Variants of an antibody Fv against a bacterial GRAM domain-containing protein

The starting design was an antibody Fv modelled against a bacterial GRAM domain-containing protein, possibly just one domain of it.

Target sequence: MESNRLKESTATIQNGVARADGKLCVTESHIHFEPYNKEFGLGPYELERKTVSKVEKCWGKGGGILPITSEAIKITLIDGTEYQFILANPEEWISLLGK

Starting design: VH: QVQLVQSGAEVKKPGASVKVSCKAFGYNFTNYLIHWVRQAPGQGLEWVGWIAPRKGITRYAQKFQGRVTMTRDTSISTAYMELSRLRSDDTAVYYCARFKLSLNSFYDSWGQGTMVTVSS VL: DIQMTQSPSSVSASVGDRVTIACQASQYIYINLNWYQQRPGKAPQLLIYKASNLKSGVPSRFSGSGSGTDFTLTINSLQPEDFATYYCQQHNLAPYTFGGGTKLEIK

Computed backbone of the complex, before any changes:
């Protein structure tokens, strides 16, 4: 019923000062983020991979402004919408998604 | 105020082509998709496809693949849908609608519709 | 392609009634389902996005539920203005297909 999962990991979505921990999963067709706590209003998200225009490293930020880690990715969609995830091994995610 | 204004009604013969325009007002045209949805008289809604104006990337329903072309002119904030080799079952109202690939993914503004009549 | 099966195709009801409309997807679509209302001669208008979120300005008598493949729209205490046609649409994977519609008629 659901597509096979190609990669999954814990991740933290960041949006300004707002953050939520959850699970990030990639299938053949989609990127899925499922927050552990939905009270923050940051997910779940289901992004079609064919609408992704760019995936690149970005800073994970404390308080929305202080760079605290380089272990994060930014996913940009074809309409300019952006999602940022703090996660382990960002280069692996970029390699998988950047096609 | 956000507004989508479509070109006027068209009457066409089978085998012809039609090009419907959708001019956007009140927002940054390249930050949203434009979807095209049609509705035959007395029938339901049917998704035709979308265009992402930023780079002109398109996606079409399989039923229309090879007959539909969606384009845009970002200098005048206008999207176009051209449907070729028309047949009588293409008679419908054609809507353009604005869509954002965000957590609020829905049509938040619709054009007024363009009636296309295909008759012999 | 993801097929959206909407039922019933029509329903006859009275002001004050409770109506439930079902929508079933042929594939798992998470919560990527919207509900639209269409009055005759008008473009559709959004009621519910992401399965259960009311658009601003939509009366609270409308509610949506479901995830995965099975979704419902419920209208509690029908009002005269609610007699219209209702469509579900999935936006999980293009083509973003619609259900066949449910015409809600006054009894």
């Amino acid at each position: 019923m659901e597509s096979n999962r190609l990669k999954e990991s814990t991740a933290t979505i960041q949006n300004g000062v707002a953050r939520a921990d959850g699970k990030l999963c990639v299938t053949e067709s989609h990127i899925h983020f499922e927050p552990y706590n939905k009270e923050f209003g940051l997910g779940p998200y289901e992004l079609e991979r064919k609408t992704v225009s760019k995936v690149e490293k970005c800073w994970g930020k404390g308080g929305g402004i202080l760079p605290i880690t380089s272990e994060a990715i930014k996913i940009t969609l074809i309409d300019g919408t952006e999602y940022q995830f703090i996660l382990a091994n960002p280069e692996e995610w970029i390699s998988l998604l950047g096609k | 105020q956000v507004q989508l204004v479509q070109s006027g009604a068209e009457v066409k013969k089978p085998g012809a082509s039609v090009k419907v325009s959708c001019k956007a007002f009140g927002y940054n045209f390249t930050n949203y998709l434009i979807h095209w949805v049609r509705q035959a008289p007395g029938q339901g809604l049917e998704w035709v496809g979308w265009i992402a104006p930023r780079k002109g990337i398109t996606r079409y329903a399989q039923k229309f693949q090879g007959r539909v072309t969606m384009t845009r002119d970002t200098s005048i904030s206008t999207a176009y849908m051209e449907l070729s080799r028309l047949r009588s079952d293409d008679t419908a109202v054609y809507y353009c609608a604005r869509f954002k690939l965000s957590l609020n993914s829905f049509y938040d503004s619709w054009g007024q519709g363009t009636m296309v009549t295909v008759s012999s | 392609d993801i097929q959206m099966t909407q039922s019933p195709s029509s329903v006859s009801a009275s002001v004050g009634d409770r109506v439930t409309i079902a929508c079933q997807a042929s594939q798992y679509i998470y919560i990527n389902l919207n509900w639209y209302q269409q009055r005759p001669g008008k473009a559709p208008q959004l009621l519910i996005y992401k399965a259960s979120n009311l658009k601003s300005g939509v009366p609270s008598r409308f509610s949506g539920s479901g995830s995965g493949t099975d979704f419902t729209l419920t209208i509690n205490s029908l009002q005269p203005e609610d007699f219209a046609t209702y469509y579900c649409q999935q936006h999980n994977l293009a083509p973003y297909t619609f259900g066949g519609g449910t015409k809600l008629e006054i009894k």

Binder residues carry H: for the heavy chain or L: for the light chain, numbered sequentially along each. Unprefixed residues belong to the target. Every structure and change in binding here was computed, and none was measured.

The heavy chain sat over a target loop, with H:L33, H:W50 and H:A52 gathered around I78 and H:K100 salt-bridged to D79. H:L101 lay against this loop and its neighbours, and H:L103 met Y45. The light chain covered the strand residues H30, H32, E46 and E48. Each candidate was made from the working design, meaning the best so far, and compared with it.

1. The candidate combined H:L101W and L:K50L. The CDR-H3 leucine had rested against target T51, L77, I78 and D79, its backbone hydrogen-bonded to D79 and T81, while the CDR-L2 lysine had no consistent contact. Predicted binding dropped steeply, and neither mutation was kept. No reliable pose emerged. Tryptophan may have been too bulky, though the mutations were not separated.

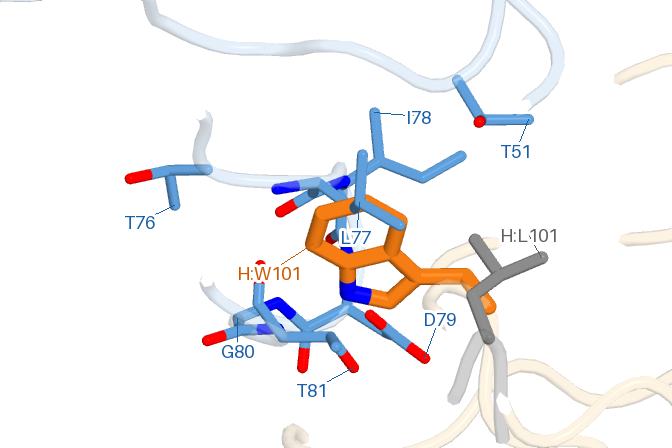
H:L101W overlaid on the earlier pose near target T51 and T76 to T81, with the old side chain gray, the new one orange and target residues blue. Only one of the repeated predictions is pictured each time, with dashes for its possible hydrogen bonds; some don't hold up in repeat predictions, and the text doesn't count them.

2. L:Y28F and L:Y96L came together. In CDR-L1, L:Y28 had touched target E2; in CDR-L3, L:Y96 had lain against E48 and hydrogen-bonded to it. The variant's computed effect was to reduce binding greatly, and it was set aside. Its placement was uncertain. Losing the bond to E48 was a plausible cause, but either mutation could have contributed.

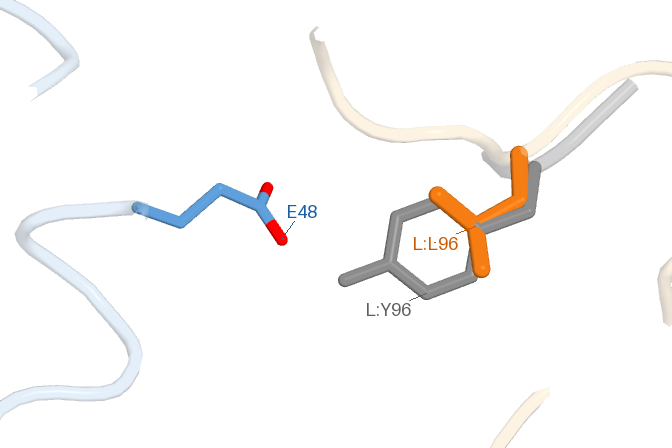
L:Y96L overlaid on the earlier pose, beside target E48.

3. H:A52K replaced a CDR-H2 alanine that sat against target I78. The mutation was predicted to be highly detrimental to binding, so alanine stayed. The complex could not be modelled with confidence. A long, charged side chain probably did not fit where a methyl group had met isoleucine.

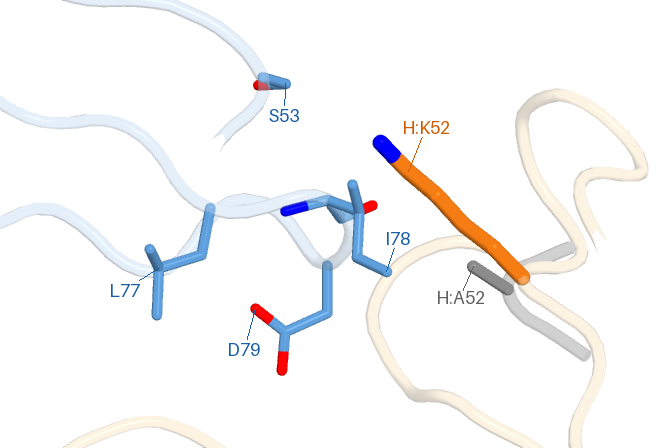
H:A52K overlaid on the earlier pose, near target S53, L77, I78 and D79.

4. H:N31F changed a CDR-H1 asparagine that only grazed target D79. The prediction was that binding was far down, and the mutation was dropped. There was no dependable pose, and the faint original contact did not explain so large a loss.

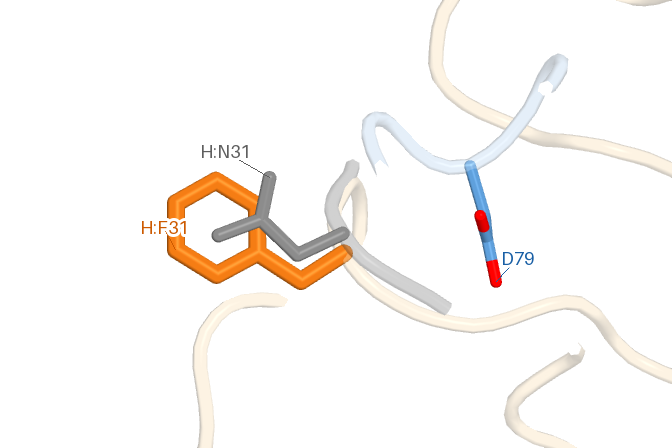
H:N31F beside target D79.

5. H:R59H altered a CDR-H2 arginine that touched target K50, placing positive charges close together. In the model it left the association essentially unchanged, and arginine was retained. Histidine still touched K50. Easing the apparent repulsion seemed to offer little by itself.

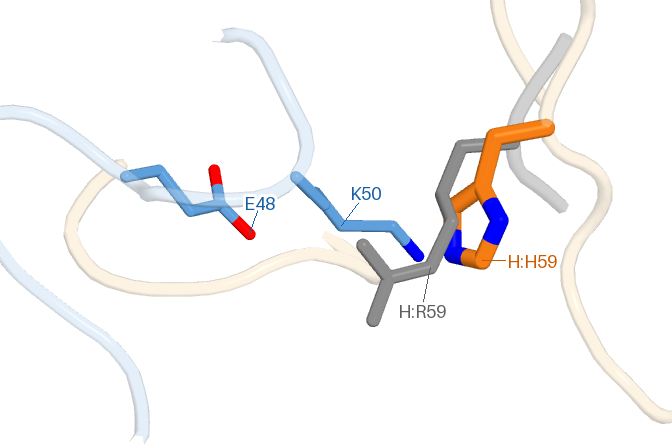
H:R59H with target E48 and K50.

6. H:K55V replaced a CDR-H2 lysine that had no stable contact with the target. Predicted binding rose, and this candidate became the working design. Valine reached I78, and neighbouring H:R54 settled against D79 and G80. The compact nonpolar side chain likely extended the hydrophobic cluster around I78.

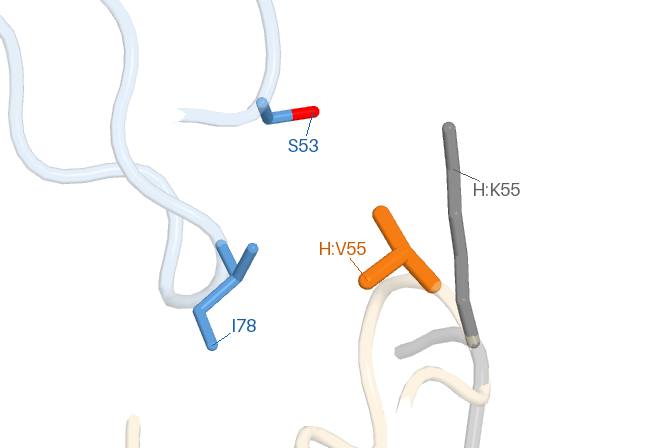
H:K55V with target S53 and I78.

7. H:I57E changed a CDR-H2 isoleucine that brushed target I78. Its predicted effect was to improve binding, so it joined H:K55V in the working design. Glutamate lightly touched K50 and I78. Attraction to the positive K50 may have helped, although no salt bridge appeared.

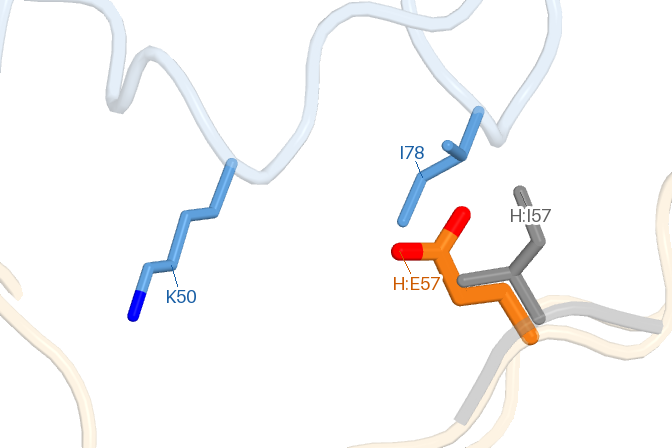
H:I57E with target K50 and I78.

8. H:S102L enlarged a CDR-H3 serine in marginal contact with target Y83. It was predicted to be severely detrimental to binding and was not kept. Leucine met L47, L77 and Y83, but H:L101 lost its contact with I78 and its backbone hydrogen bond to T81. The added bulk apparently gained contacts by displacing its neighbour.

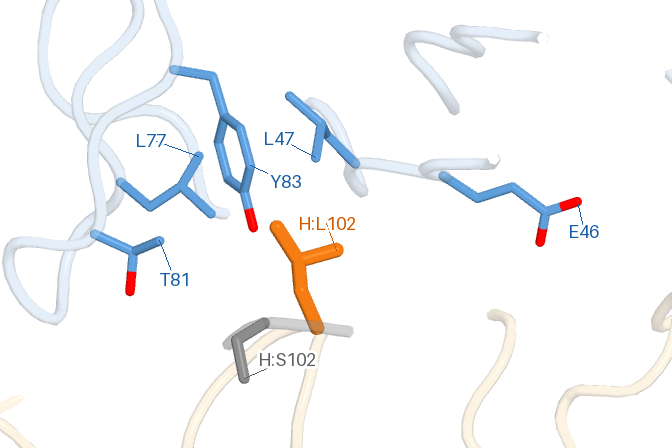
H:S102L among target E46, L47, L77, T81 and Y83.

9. H:L101R replaced the leucine lying against target T51, L77, I78 and D79. The computed call was that binding was sharply down, and leucine remained. No trustworthy pose was obtained. Despite the nearby acidic D79, this largely nonpolar spot probably could not accommodate a long, charged side chain.

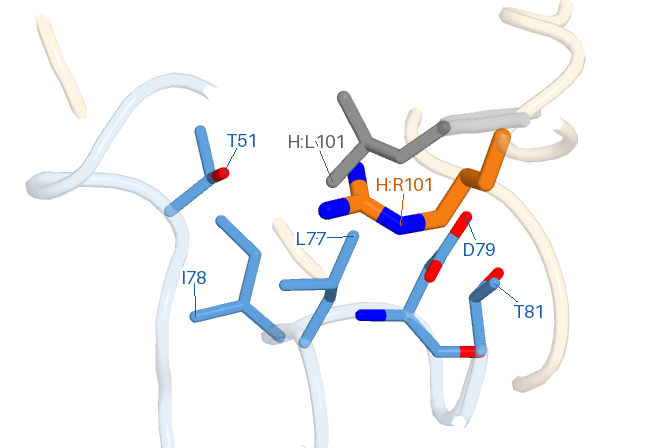
H:L101R overlaid on the earlier pose, near target T51, L77, I78, D79 and T81.

10. L:Y96N exchanged the tyrosine that touched and hydrogen-bonded to target E48. It greatly weakened the modelled association and was discarded. Asparagine made no lasting contact, L:L93 came off E48, and H:R59 came off K50. Tyrosine seemed to supply both reach and a hydrogen-bond donor, a combination neither asparagine nor leucine offered.

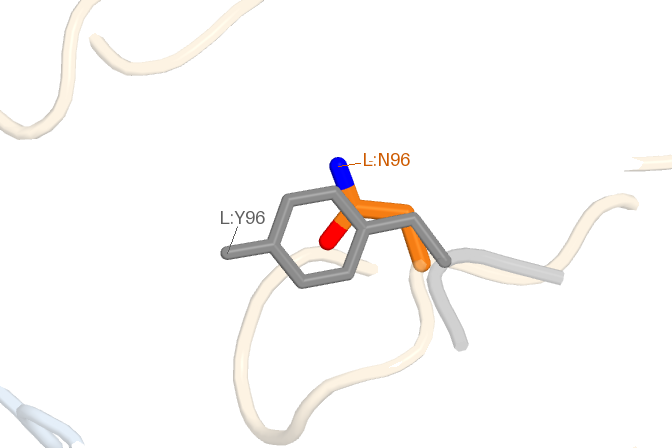
L:Y96N, with the earlier binder overlaid on the new pose.

11. H:F99R changed a CDR-H3 phenylalanine that skimmed target D79. Predicted binding dropped, and the working design stood. Arginine formed a salt bridge with E48, but L:L93 left E48, L:Y30 left target H32, and H:L101 lost its bond to T81. The new ion pair probably did not repay the disturbed packing.

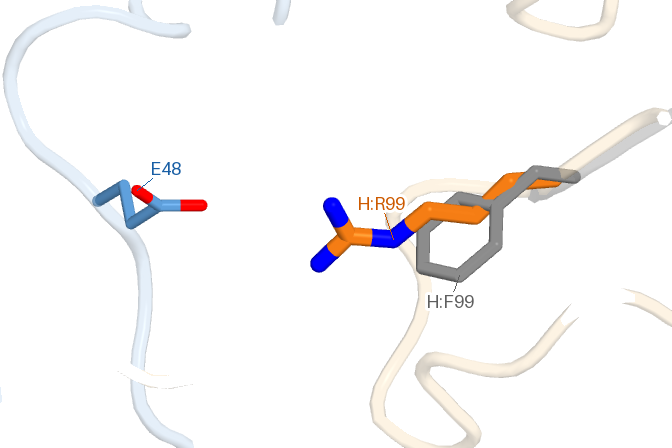
H:F99R beside target E48.

12. L:N92E replaced a CDR-L3 asparagine whose backbone hydrogen-bonded to target H30. The variant's modelled effect was a large reduction in binding, so it was left behind. That bond survived, but glutamate sat near the likewise negative E46. L:Y30 lost target H32, L:L93 lost target H30, and H:L101 lost its bond to T81. Repulsion likely unsettled the light chain's fit.

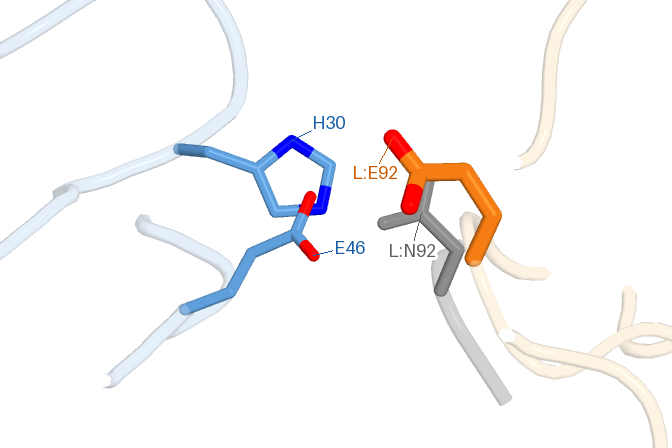
L:N92E with target H30 and E46.

13. H:L101T shortened the leucine that contacted target T51, L77, I78 and D79. It was computed to be strongly detrimental to binding and was rejected. Threonine touched D79 and hydrogen-bonded to it through backbone and side chain, but gave up T51, L77, I78 and T81; L:Y30 also lost target H32. A polar bond seemed a poor trade for leucine's nonpolar reach.

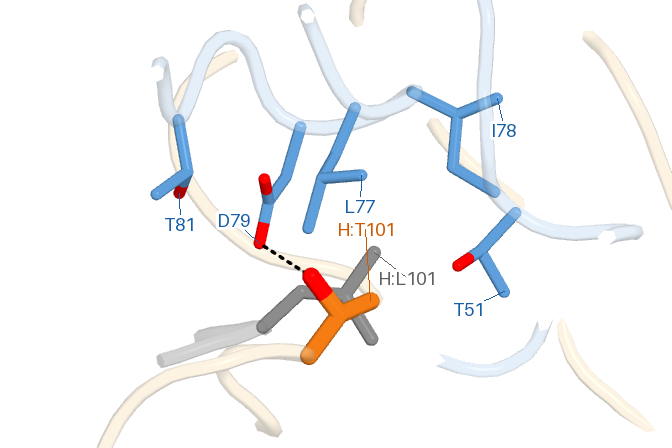
H:L101T among target T51, L77, I78, D79 and T81.

14. H:L33I was paired with H:L101Y. The CDR-H1 leucine had touched target I78, and H:L101 had spanned T51, L77, I78 and D79. The prediction put binding down, and neither was adopted. Isoleucine touched I78 and D79. Tyrosine kept T51, L77 and D79 but lost I78 and the bond to T81. H:K100 lost its packing and salt bridge with D79, and H:R59 left K50. The ring may have shifted CDR-H3, though neither mutation was isolated.

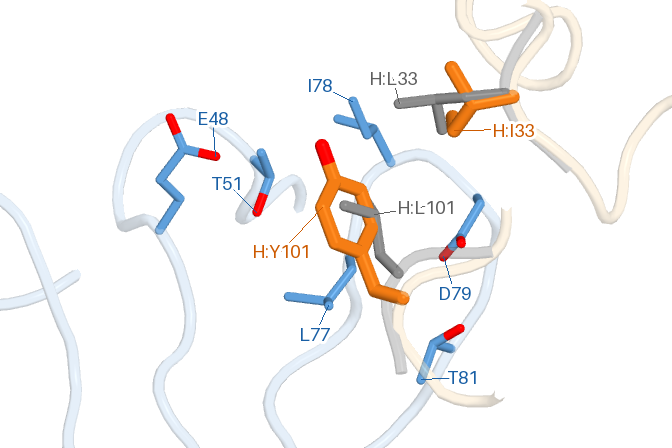
H:L101Y and H:L33I with target E48, T51, L77, I78, D79 and T81.

15. L:N32E changed a CDR-L1 asparagine in slight contact with target E46. It weakened the predicted association and was not carried forward. Glutamate found no steady partner, and H:L101 slipped off I78. An acid was probably unwelcome so near E46.

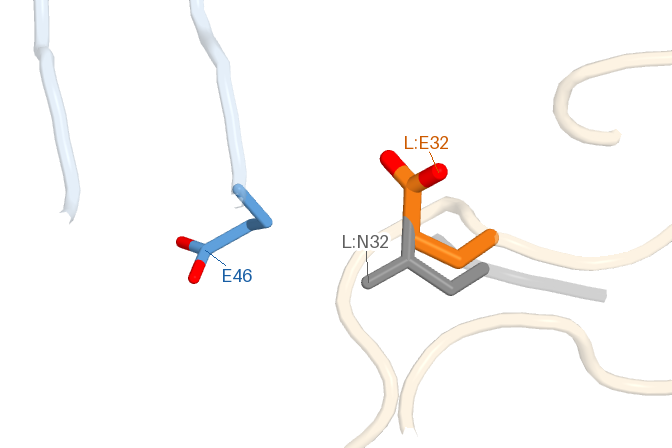
L:N32E beside target E46.

16. L:N92R replaced the asparagine bonded through its backbone to target H30. Computed binding fell, and asparagine stayed. Arginine kept that bond, lay against target H30 and E46, and salt-bridged to E46. L:Y30 gained P44, while H:L101 lost its bond to T81. These contacts did not readily explain the decline. With glutamate also disfavored, the position may prefer a small, neutral residue.

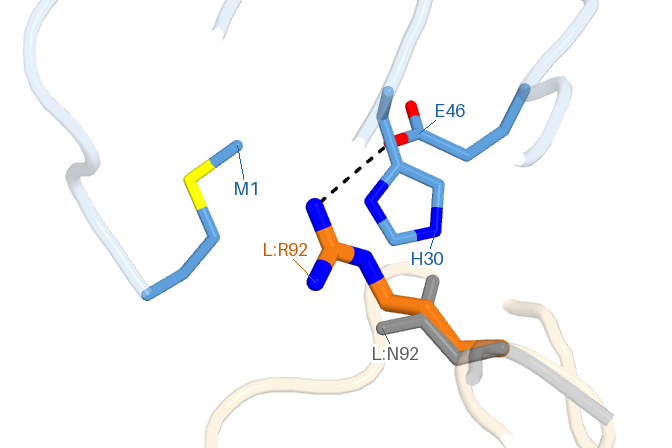
L:N92R with target M1, H30 and E46.

17. H:R59N and H:L103H came together. The arginine had touched the like-charged target K50, and the CDR-H3 leucine had rested on Y45. Their predicted effect was to improve binding, and both entered the working design. Asparagine still met K50, without the charge conflict, and histidine still met Y45. Reduced repulsion or ring-to-ring packing could have helped, but neither mutation was tested alone, and the level result for H:R59H argued against charge removal as the whole explanation.

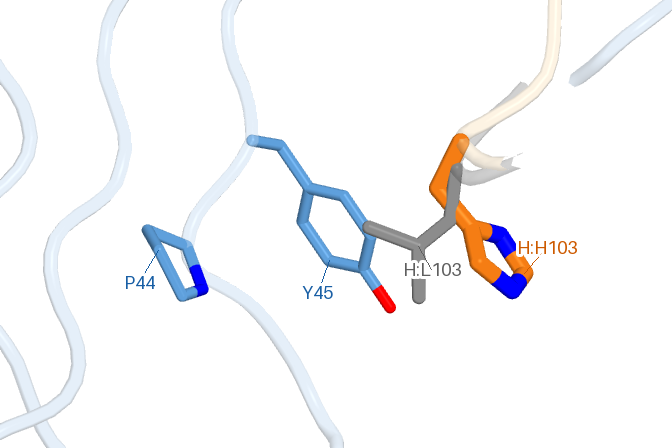
H:L103H with target P44 and Y45.

The best design overall was candidate 17, carrying H:K55V, H:I57E, H:R59N and H:L103H with an unchanged light chain. It was predicted to bind far better than the start, and its interface was modelled with confidence.

Final design: VH: QVQLVQSGAEVKKPGASVKVSCKAFGYNFTNYLIHWVRQAPGQGLEWVGWIAPRVGETNYAQKFQGRVTMTRDTSISTAYMELSRLRSDDTAVYYCARFKLSHNSFYDSWGQGTMVTVSS VL: DIQMTQSPSSVSASVGDRVTIACQASQYIYINLNWYQQRPGKAPQLLIYKASNLKSGVPSRFSGSGSGTDFTLTINSLQPEDFATYYCQQHNLAPYTFGGGTKLEIK

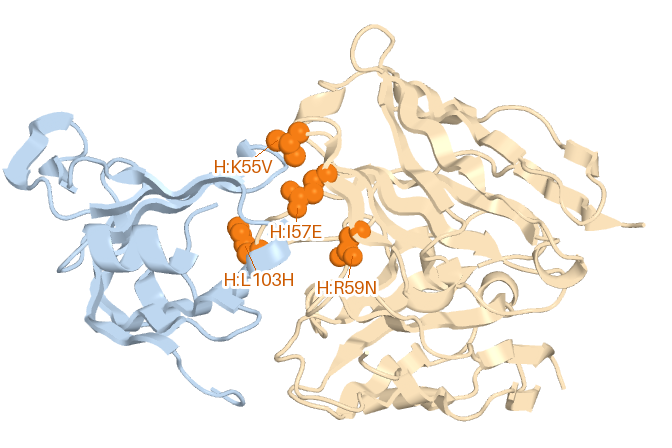
The whole final complex, with the target pale blue, the binder pale orange and side chains that differ from the start as orange spheres.

The predictions favored a nonpolar surround for target I78, built from H:L33, H:W50, a small H:A52 and H:V55, with H:K100 pairing with D79 and H:R54 lying alongside. Leucine fared best at H:101, and serine was much preferred to leucine at H:102. Near target K50, the favored design had an acid at H:57 and a neutral residue at H:59, the latter supported only jointly with H:H103 against Y45. On the strands, the predictions favored tyrosine at L:96 for E48 and asparagine at L:92 for target H30, while L:Y30, L:L93 and the backbone of L:A94 completed the contact.

They disfavored lysine at H:52, phenylalanine at H:31, aromatic, charged or short polar residues at H:101, and acids near E46. New salt bridges from arginine at H:99 or L:92 came with weaker predicted binding, so an added contact was worth judging by how the whole interface responded.